The target is a putative bacterial transcriptional repressor, or possibly one domain of it.

Target sequence: MKYRNIRSIREDNDITQQQMAKLLNVSQNTYSQYETGKIEWTATALIKIADYFDVSVDYLLDRKKNKN

Starting nanobody: EVQLVESGGGVVQPGGSLRLSCAASGFSLFGLPAYWYRQAAGIERELIASINYLGRTKYVDSVKGRFTISRDNSENTMYLQMNSLRAEDTGLYYCAKLNPDNIVPRGERTDDSLVWGQGTLVTVSS

Predicted complex (target, then binder):
């Protein structure tokens, strides 16, 4: 499954998939497979992304709106 | 060249107000989390307020209800409105933002993980 907010938060900050892969300690190809939905996100990966951007995991999974 | 510049500091009496500005150049202030820190003489810098990608704000208890972080995307500027100032608020105030060129997990962050301004001095004197 693709999650719109994960890709959008990365792209809006001009962060490459390679930089995100470094954050998660995976290859860039593995990161691309996460974003395209070819593999499911791990909980550990989602927590690292949420902590880095200071957003909730629920937001990353397109489950919540945050206030403006 | 990436730069953050603070302004708006000064001398104010207890109970007074100041508004600090943090102007960014060379990058957008609003995509990654941005922060206000302060440093009293002889003490390590203290995180006091943050604003994230979605505009969610967080404050330490000592400033909650008195300080308000805000932003103006059109001017690439973040603000800190400081009301009901106290003597213990005296210090050097810095703005900071995550450095996308040094992406590390939150638990591994160092000062190099952030882009820092030079600071603006706030003195609350009786």

The site is mostly helical. The target's D12 and N13 offer polar groups, its I15, L23, Y52 and F53 offer nonpolar surface, and its D54 places a negative charge in a loop. Numbering runs sequentially along each chain, not by an antibody scheme. Nothing here is measured: structures and outcomes alike are computed. Each design is made from, and compared with, the best so far, called the incumbent.

## Design 1

Problem: Where does N52→F/R56→W land relative to the incumbent?

Solution: Far below it, by prediction. In the binder's CDR2, N52 rests against target D54 and hydrogen-bonds to its backbone, while R56 only grazes target K67. Phenylalanine cannot supply that bond, which may be the cost, but the variant has no reliable pose in which to check.

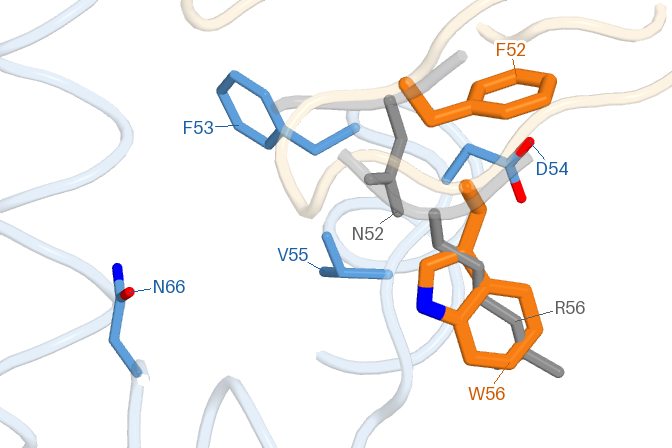
N52→F/R56→W near target F53, D54 and V55, with old side chains gray, new ones orange and target residues blue. Each close-up shows one of several predicted models, with close polar atoms joined by dashes; a bond that most other predictions lack is treated as absent in the text.

## Design 2

Problem: Is I103→N/R106→K worth making?

Solution: Probably not; binding is predicted to fall. In CDR3, I103 lies against target I15, Q19, L23 and Y52, a largely greasy patch that should suit asparagine poorly. Binder R106 bonds to the backbone of target D51 and pairs with target D54; lysine keeps the charge but offers fewer hydrogen bonds. The new contacts are uncertain.

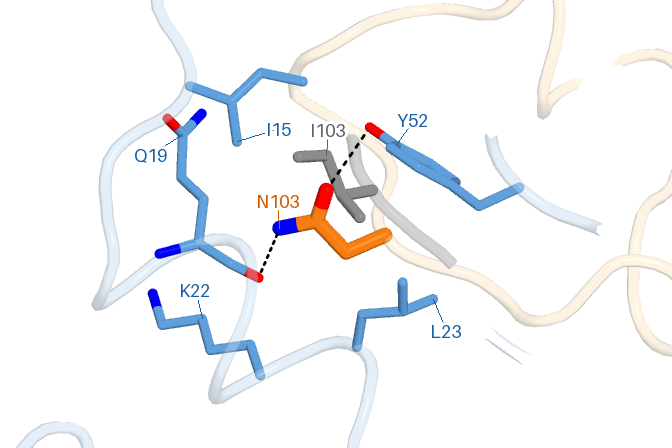
I103→N beside target I15, Q19, L23 and Y52.

## Design 3

Problem: Is binding lost with G31→I/I103→V?

Solution: Yes, predicted binding declines. G31 in CDR1 uses its backbone to bond to target N13, and a branched side chain could restrict that backbone. Valine at binder 103 stays nonpolar but has less reach. With no dependable pose, either mutation could be responsible.

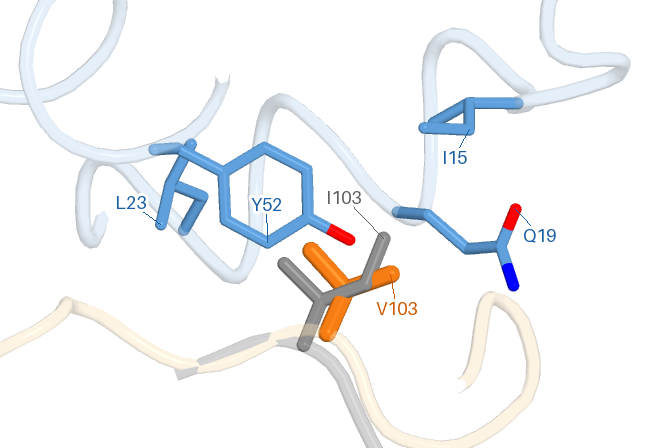
I103→V with target I15, Q19, L23 and Y52.

## Design 4

Problem: How would you describe the impact of S50→N/L98→G/R109→T on binding?

Solution: Negative, the prediction suggests. Target Y52 has binder L98 against it and binder R109 bonded to its backbone, while S50 in CDR2 hardly meets target D54. Glycine removes a packing side chain and threonine is much shorter than arginine, so CDR3 may lose its hold, though the variant's placement is unclear.

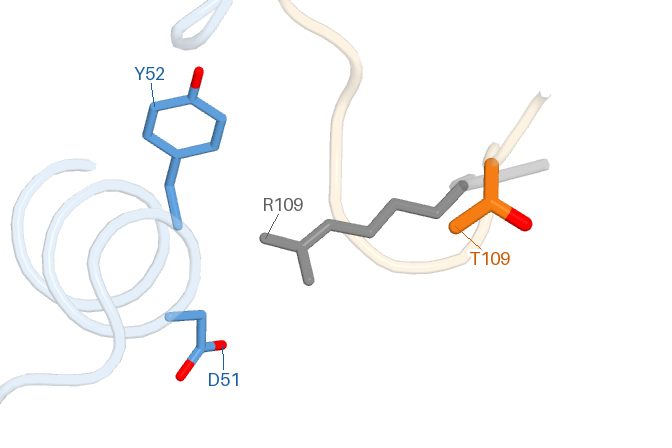
R109→T next to target D51 and Y52.

## Design 5

Problem: Should we worry about G31→D/L32→D/N52→S, or welcome it?

Solution: Worry; binding is predicted to worsen sharply. Binder G31 and L32 bond through their backbones to target N13, and the leucine also nestles against target N13, Y52 and F53. Aspartates would bring charge near those rings and the acidic target D12, while serine may fall short of the target D54 backbone. No trustworthy pose confirms this.

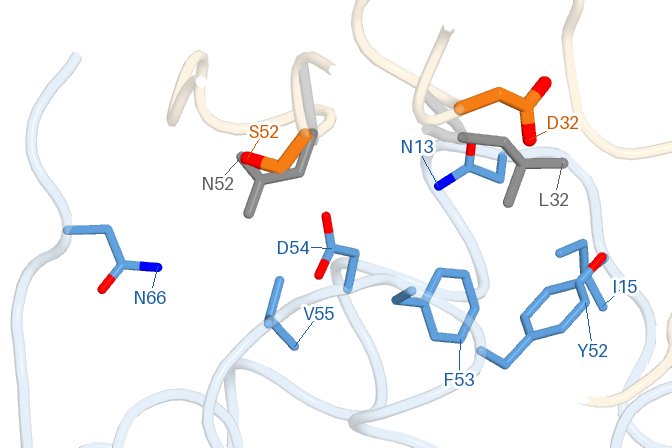
L32→D/N52→S laid onto the earlier design's pose, near target N13, Y52, F53 and D54.

## Design 6

Problem: Where does P33→N/L98→P/I103→L stand against the incumbent?

Solution: Below it, as computed, and without a settled pose. P33 in CDR1 sits against target F53 and D54, and binder L98 and I103 both touch target Y52. Removing a proline from one loop and adding one to another could reshape both, but no mutation can be blamed individually.

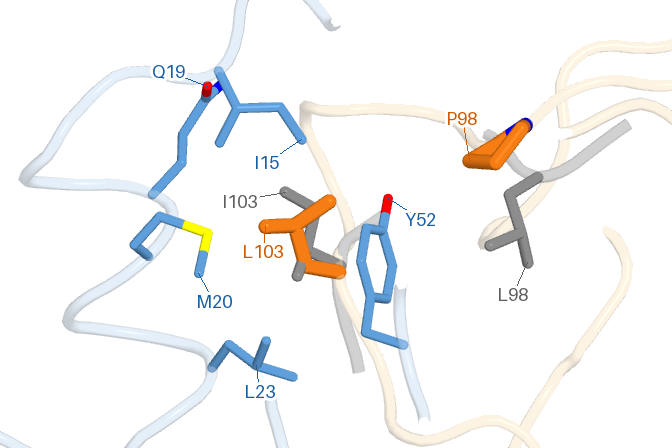
L98→P/I103→L among target I15, Q19, L23 and Y52.

## Design 7

Problem: Would N52→K/I103→F be worthwhile?

Solution: Probably not; a large fall in binding is predicted. Lysine might seem a natural partner for target D54, but the binder's asparagine bonds to that residue's backbone, where geometry matters more than charge. Phenylalanine may also crowd the patch around target L23. Where the new side chains sit is unresolved.

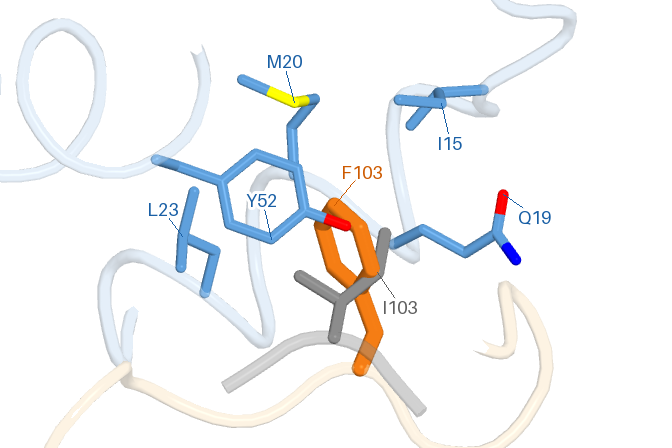
I103→F facing target I15, M20, L23 and Y52.

## Design 8

Problem: Is binding lost with P100→L/I103→P/R109→S?

Solution: No, it is predicted to be about preserved. In CDR3, L100 retains the backbone bond to target Q19 and adds packing against target I15 and Y52. Binder P103 leaves target I15 and Q19 but touches K22, L23 and Y52. Binder D101 gains a backbone bond to target K22, and binder P105 reaches target K48.

In exchange, binder S109 drops the bond to target Y52, binder L32 leaves that same tyrosine, and binder R106 loses its salt bridge to target D54. Gains and losses seem to cancel, and the incumbent stays.

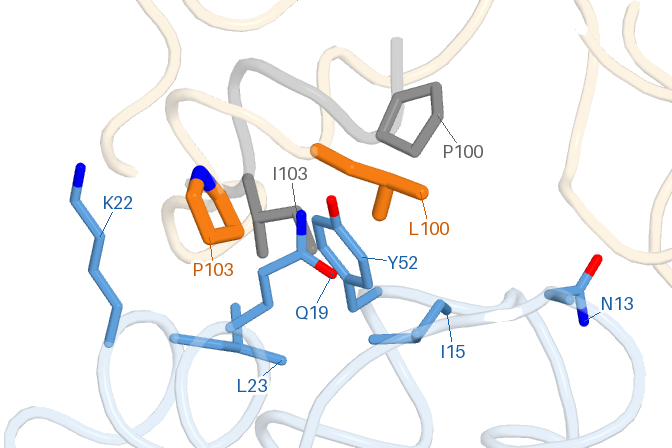
P100→L/I103→P with target I15, Q19, K22, L23 and Y52.

## Design 9

Problem: What impact does P33→R/N52→S/P100→I have on binding?

Solution: A negative one is expected. Arginine replaces a compact proline against target F53 and D54, and serine shortens the side chain that bonds to target D54. Isoleucine could in principle retain binder P100's backbone bond to target Q19, but the pose is too uncertain to tell.

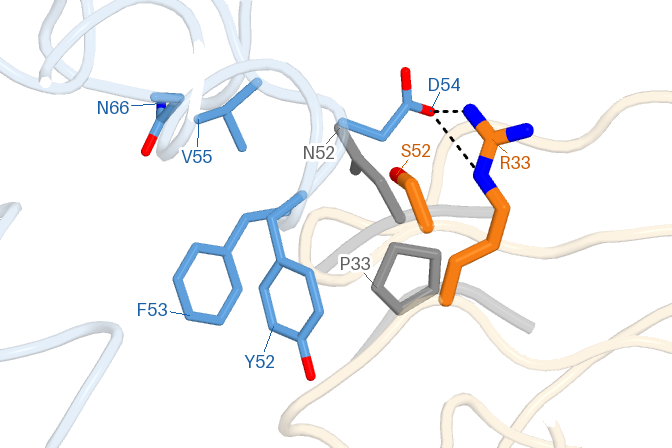
P33→R/N52→S near target Y52, F53 and D54.

## Design 10

Problem: Is I103→L/R109→P any cause for concern?

Solution: Yes, binding is predicted to worsen. Proline cannot reproduce the arginine's bond to the backbone of target Y52 and may bend CDR3. Leucine presents a different shape to target I15 and L23. Both explanations are inferences, since no firm pose emerges.

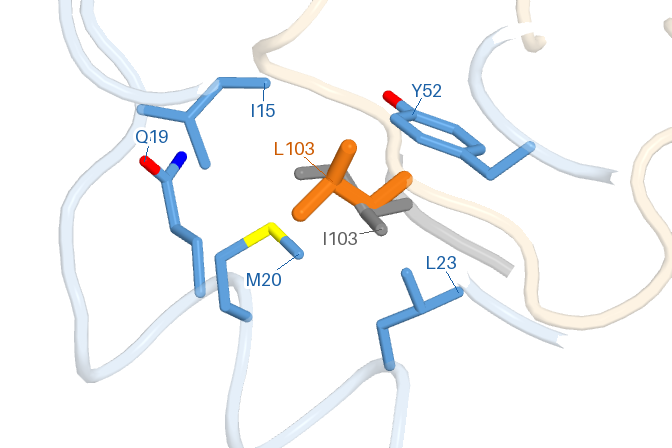
I103→L beside target I15, Q19, L23 and Y52.

## Design 11

Problem: Where does G31→T/Y53→H/L98→V land?

Solution: Below the incumbent, in the prediction. Y53 in CDR2 leans on target I9 and D12 and hydrogen-bonds to the latter; histidine may be too short to do both. Valine likewise offers target Y52 less surface, and threonine may constrain the backbone facing target N13. The resulting contacts cannot be read reliably.

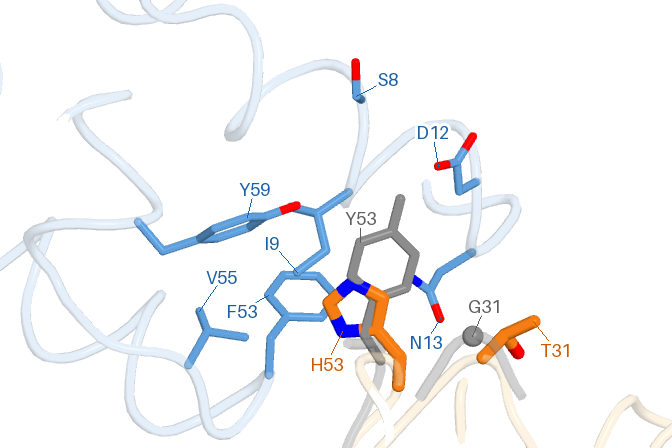
G31→T/Y53→H with target I9, D12, N13 and Y59.

## Design 12

Problem: Is L54→V/P100→H/I103→W worth adopting?

Solution: Probably not; predicted binding drops steeply, and no clear pose remains. L54 in CDR2 covers target V55 and Y59, which valine may struggle to reach. In CDR3, bulky rings replace the residues beside target Q19 and may not fit.

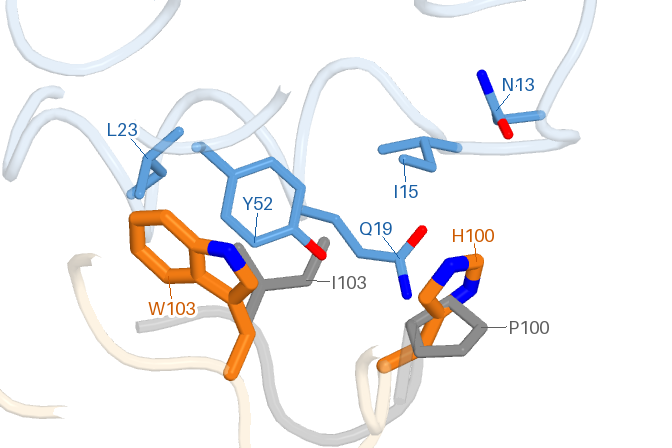
P100→H/I103→W overlaid on the earlier design's pose, with target I15, Q19, L23 and Y52.

## Design 13

Problem: Does L32→Y/N52→H/L54→V cost any binding?

Solution: Yes, modelled binding declines. Tyrosine needs more room than the leucine lying by target N13 and F53, histidine could misalign the bond to target D54, and valine trims the side chain facing target V55 and Y59. The variant cannot be placed securely, so these remain possibilities.

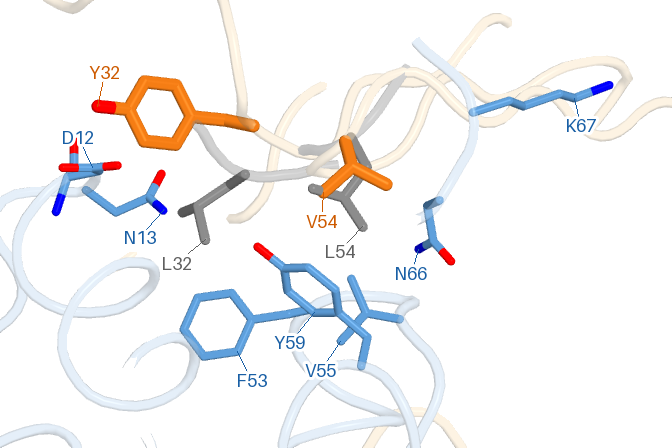
L32→Y/L54→V set onto the earlier design's pose, near target N13, F53, V55 and Y59.

## Design 14

Problem: How would you describe the effect of N52→D/L98→T?

Solution: Strongly negative, by prediction. Aspartate has nearly asparagine's shape, but lacks its hydrogen-bond donor and would put a negative charge beside target D54. Threonine also offers target Y52 less nonpolar surface than leucine. Repulsion is plausible, although neither a credible pose nor a single mutation tests it.

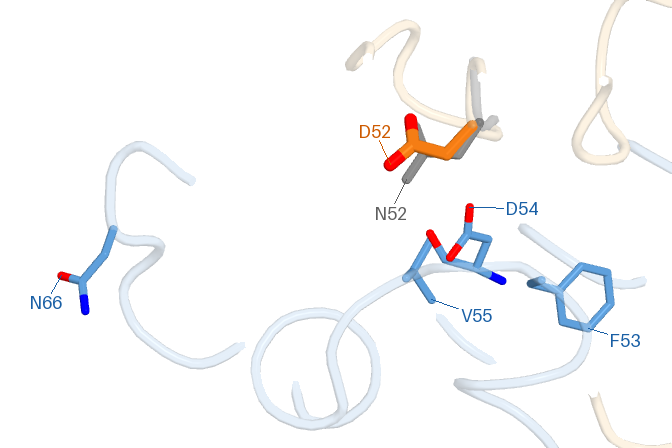
N52→D next to target F53, D54 and V55.

## Design 15

Problem: Need we worry about N52→L/Y53→F?

Solution: Yes, binding is expected to weaken. Both CDR2 mutations roughly preserve size while removing a polar group: the amide that bonds to target D54's backbone and the hydroxyl suited to target D12. Shape alone seems insufficient here, though the new arrangement is in doubt.

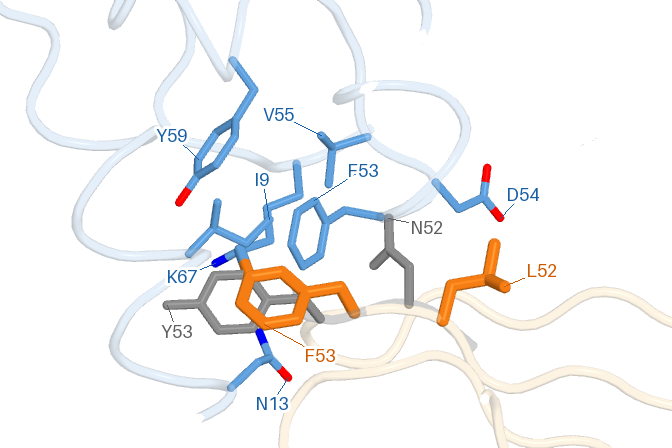
N52→L/Y53→F among target I9, F53, D54 and Y59.

## Design 16

Problem: How does L54→Y/I103→Q/P105→M compare with the incumbent?

Solution: It is predicted to land far below, with no convincing pose. Tyrosine may crowd target V55 and Y59, where leucine fits. Binder I103 and P105 both touch target L23; glutamine makes that contact surface polar, and methionine gives up proline's rigidity. The starting nanobody is still the incumbent.

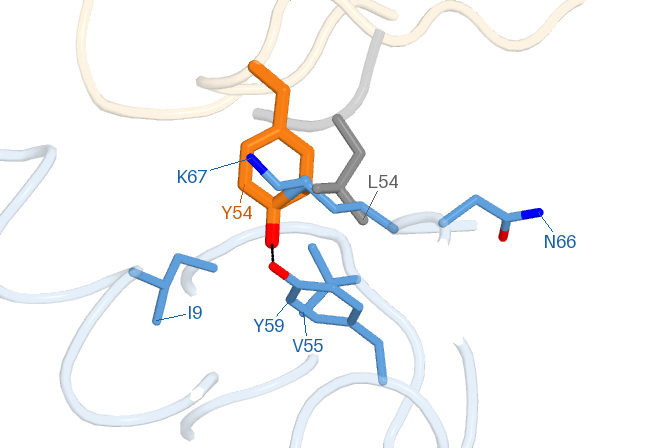
L54→Y beside target I9, V55 and Y59.

## Design 17

Problem: Is G31→R/P33→Q worth making?

Solution: Probably, yes. A large gain in binding is predicted. In CDR1, glycine's backbone bond to target N13 gives way to a salt bridge from binder R31 to target D12. Binder Q33 only brushes target N13, F53 and D54, whereas proline sat against the latter two. Binder L32 also loses target Y52, and binder I103 loses target I15.

Since packing diminishes, the long, positive arginine meeting an acid is the likeliest source of the gain, though it is not tested alone. Both mutations carry forward in the new incumbent.

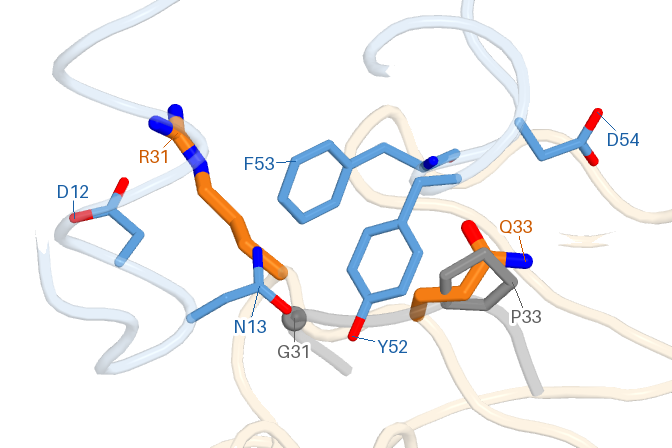
G31→R/P33→Q with target D12, N13, F53 and D54.

## Design 18

Problem: Is binding lost with Q33→N/R56→N/R109→F?

Solution: No, a gain is predicted. The shorter N33 in CDR1 turns a glancing contact into packing against target F53 and a hydrogen bond to its backbone. F109 in CDR3 trades arginine's bond to the backbone of target Y52 for packing against that aromatic residue. Binder R56, which in the incumbent forms a salt bridge with target D54, becomes an asparagine with no consistent partner. The new contacts apparently outweigh that loss, and all three mutations are kept.

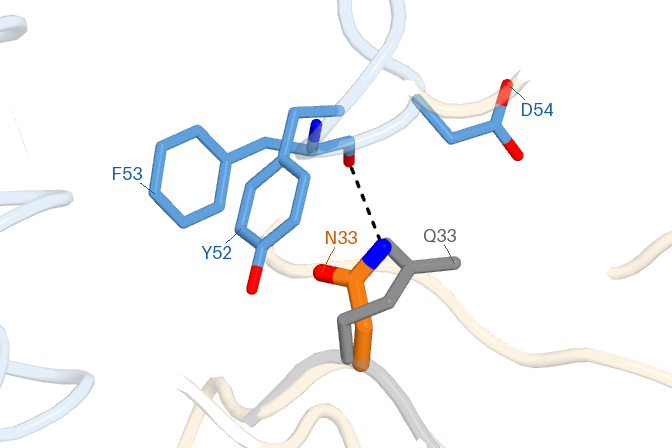
Q33→N near target Y52, F53 and D54.

## What this target wants

The best design is design 18, carrying G31→R/P33→N/R56→N/R109→F. It is predicted to bind far better than the start, with a confidently modelled interface.

Final sequence: EVQLVESGGGVVQPGGSLRLSCAASGFSLFRLNAYWYRQAAGIERELIASINYLGNTKYVDSVKGRFTISRDNSENTMYLQMNSLRAEDTGLYYCAKLNPDNIVPRGEFTDDSLVWGQGTLVTVSS

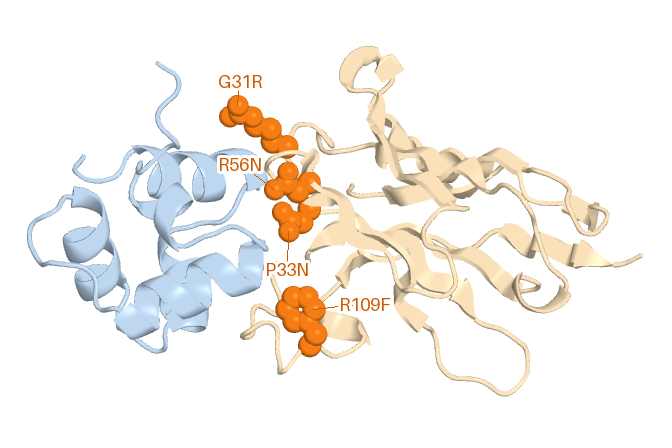
The whole final complex, with the target pale blue, the binder pale orange and side chains that differ from the start as orange spheres.

The predictions favor a positive side chain at binder 31 to meet target D12, a short amide at binder 33 for the backbone of target F53, and an aromatic ring at binder 109 against target Y52. These arrive in combinations, and context matters: asparagine at 33 also appears in the weaker-ranked design 6.

They also favor retaining the binder's L32 by target N13 and its CDR2 core: N52 for the backbone of target D54, K58 for that residue's charge, Y53 for target I9 and D12, and L54 for target V55 and Y59. In CDR3, the nonpolar L98, P100, I103 and P105 together cover target I15, L23, Y52 and F53.

The clearest thing to avoid is replacing binder N52, since every design that does so is predicted to bind less well, as are those replacing L32, Y53, L54 or L98. At binder 103, polar, aromatic and even similar aliphatic substitutes accompany predicted losses; only proline, alongside L100 and S109, holds level. Because no mutation is tried alone, these are patterns across designs rather than verdicts on single residues.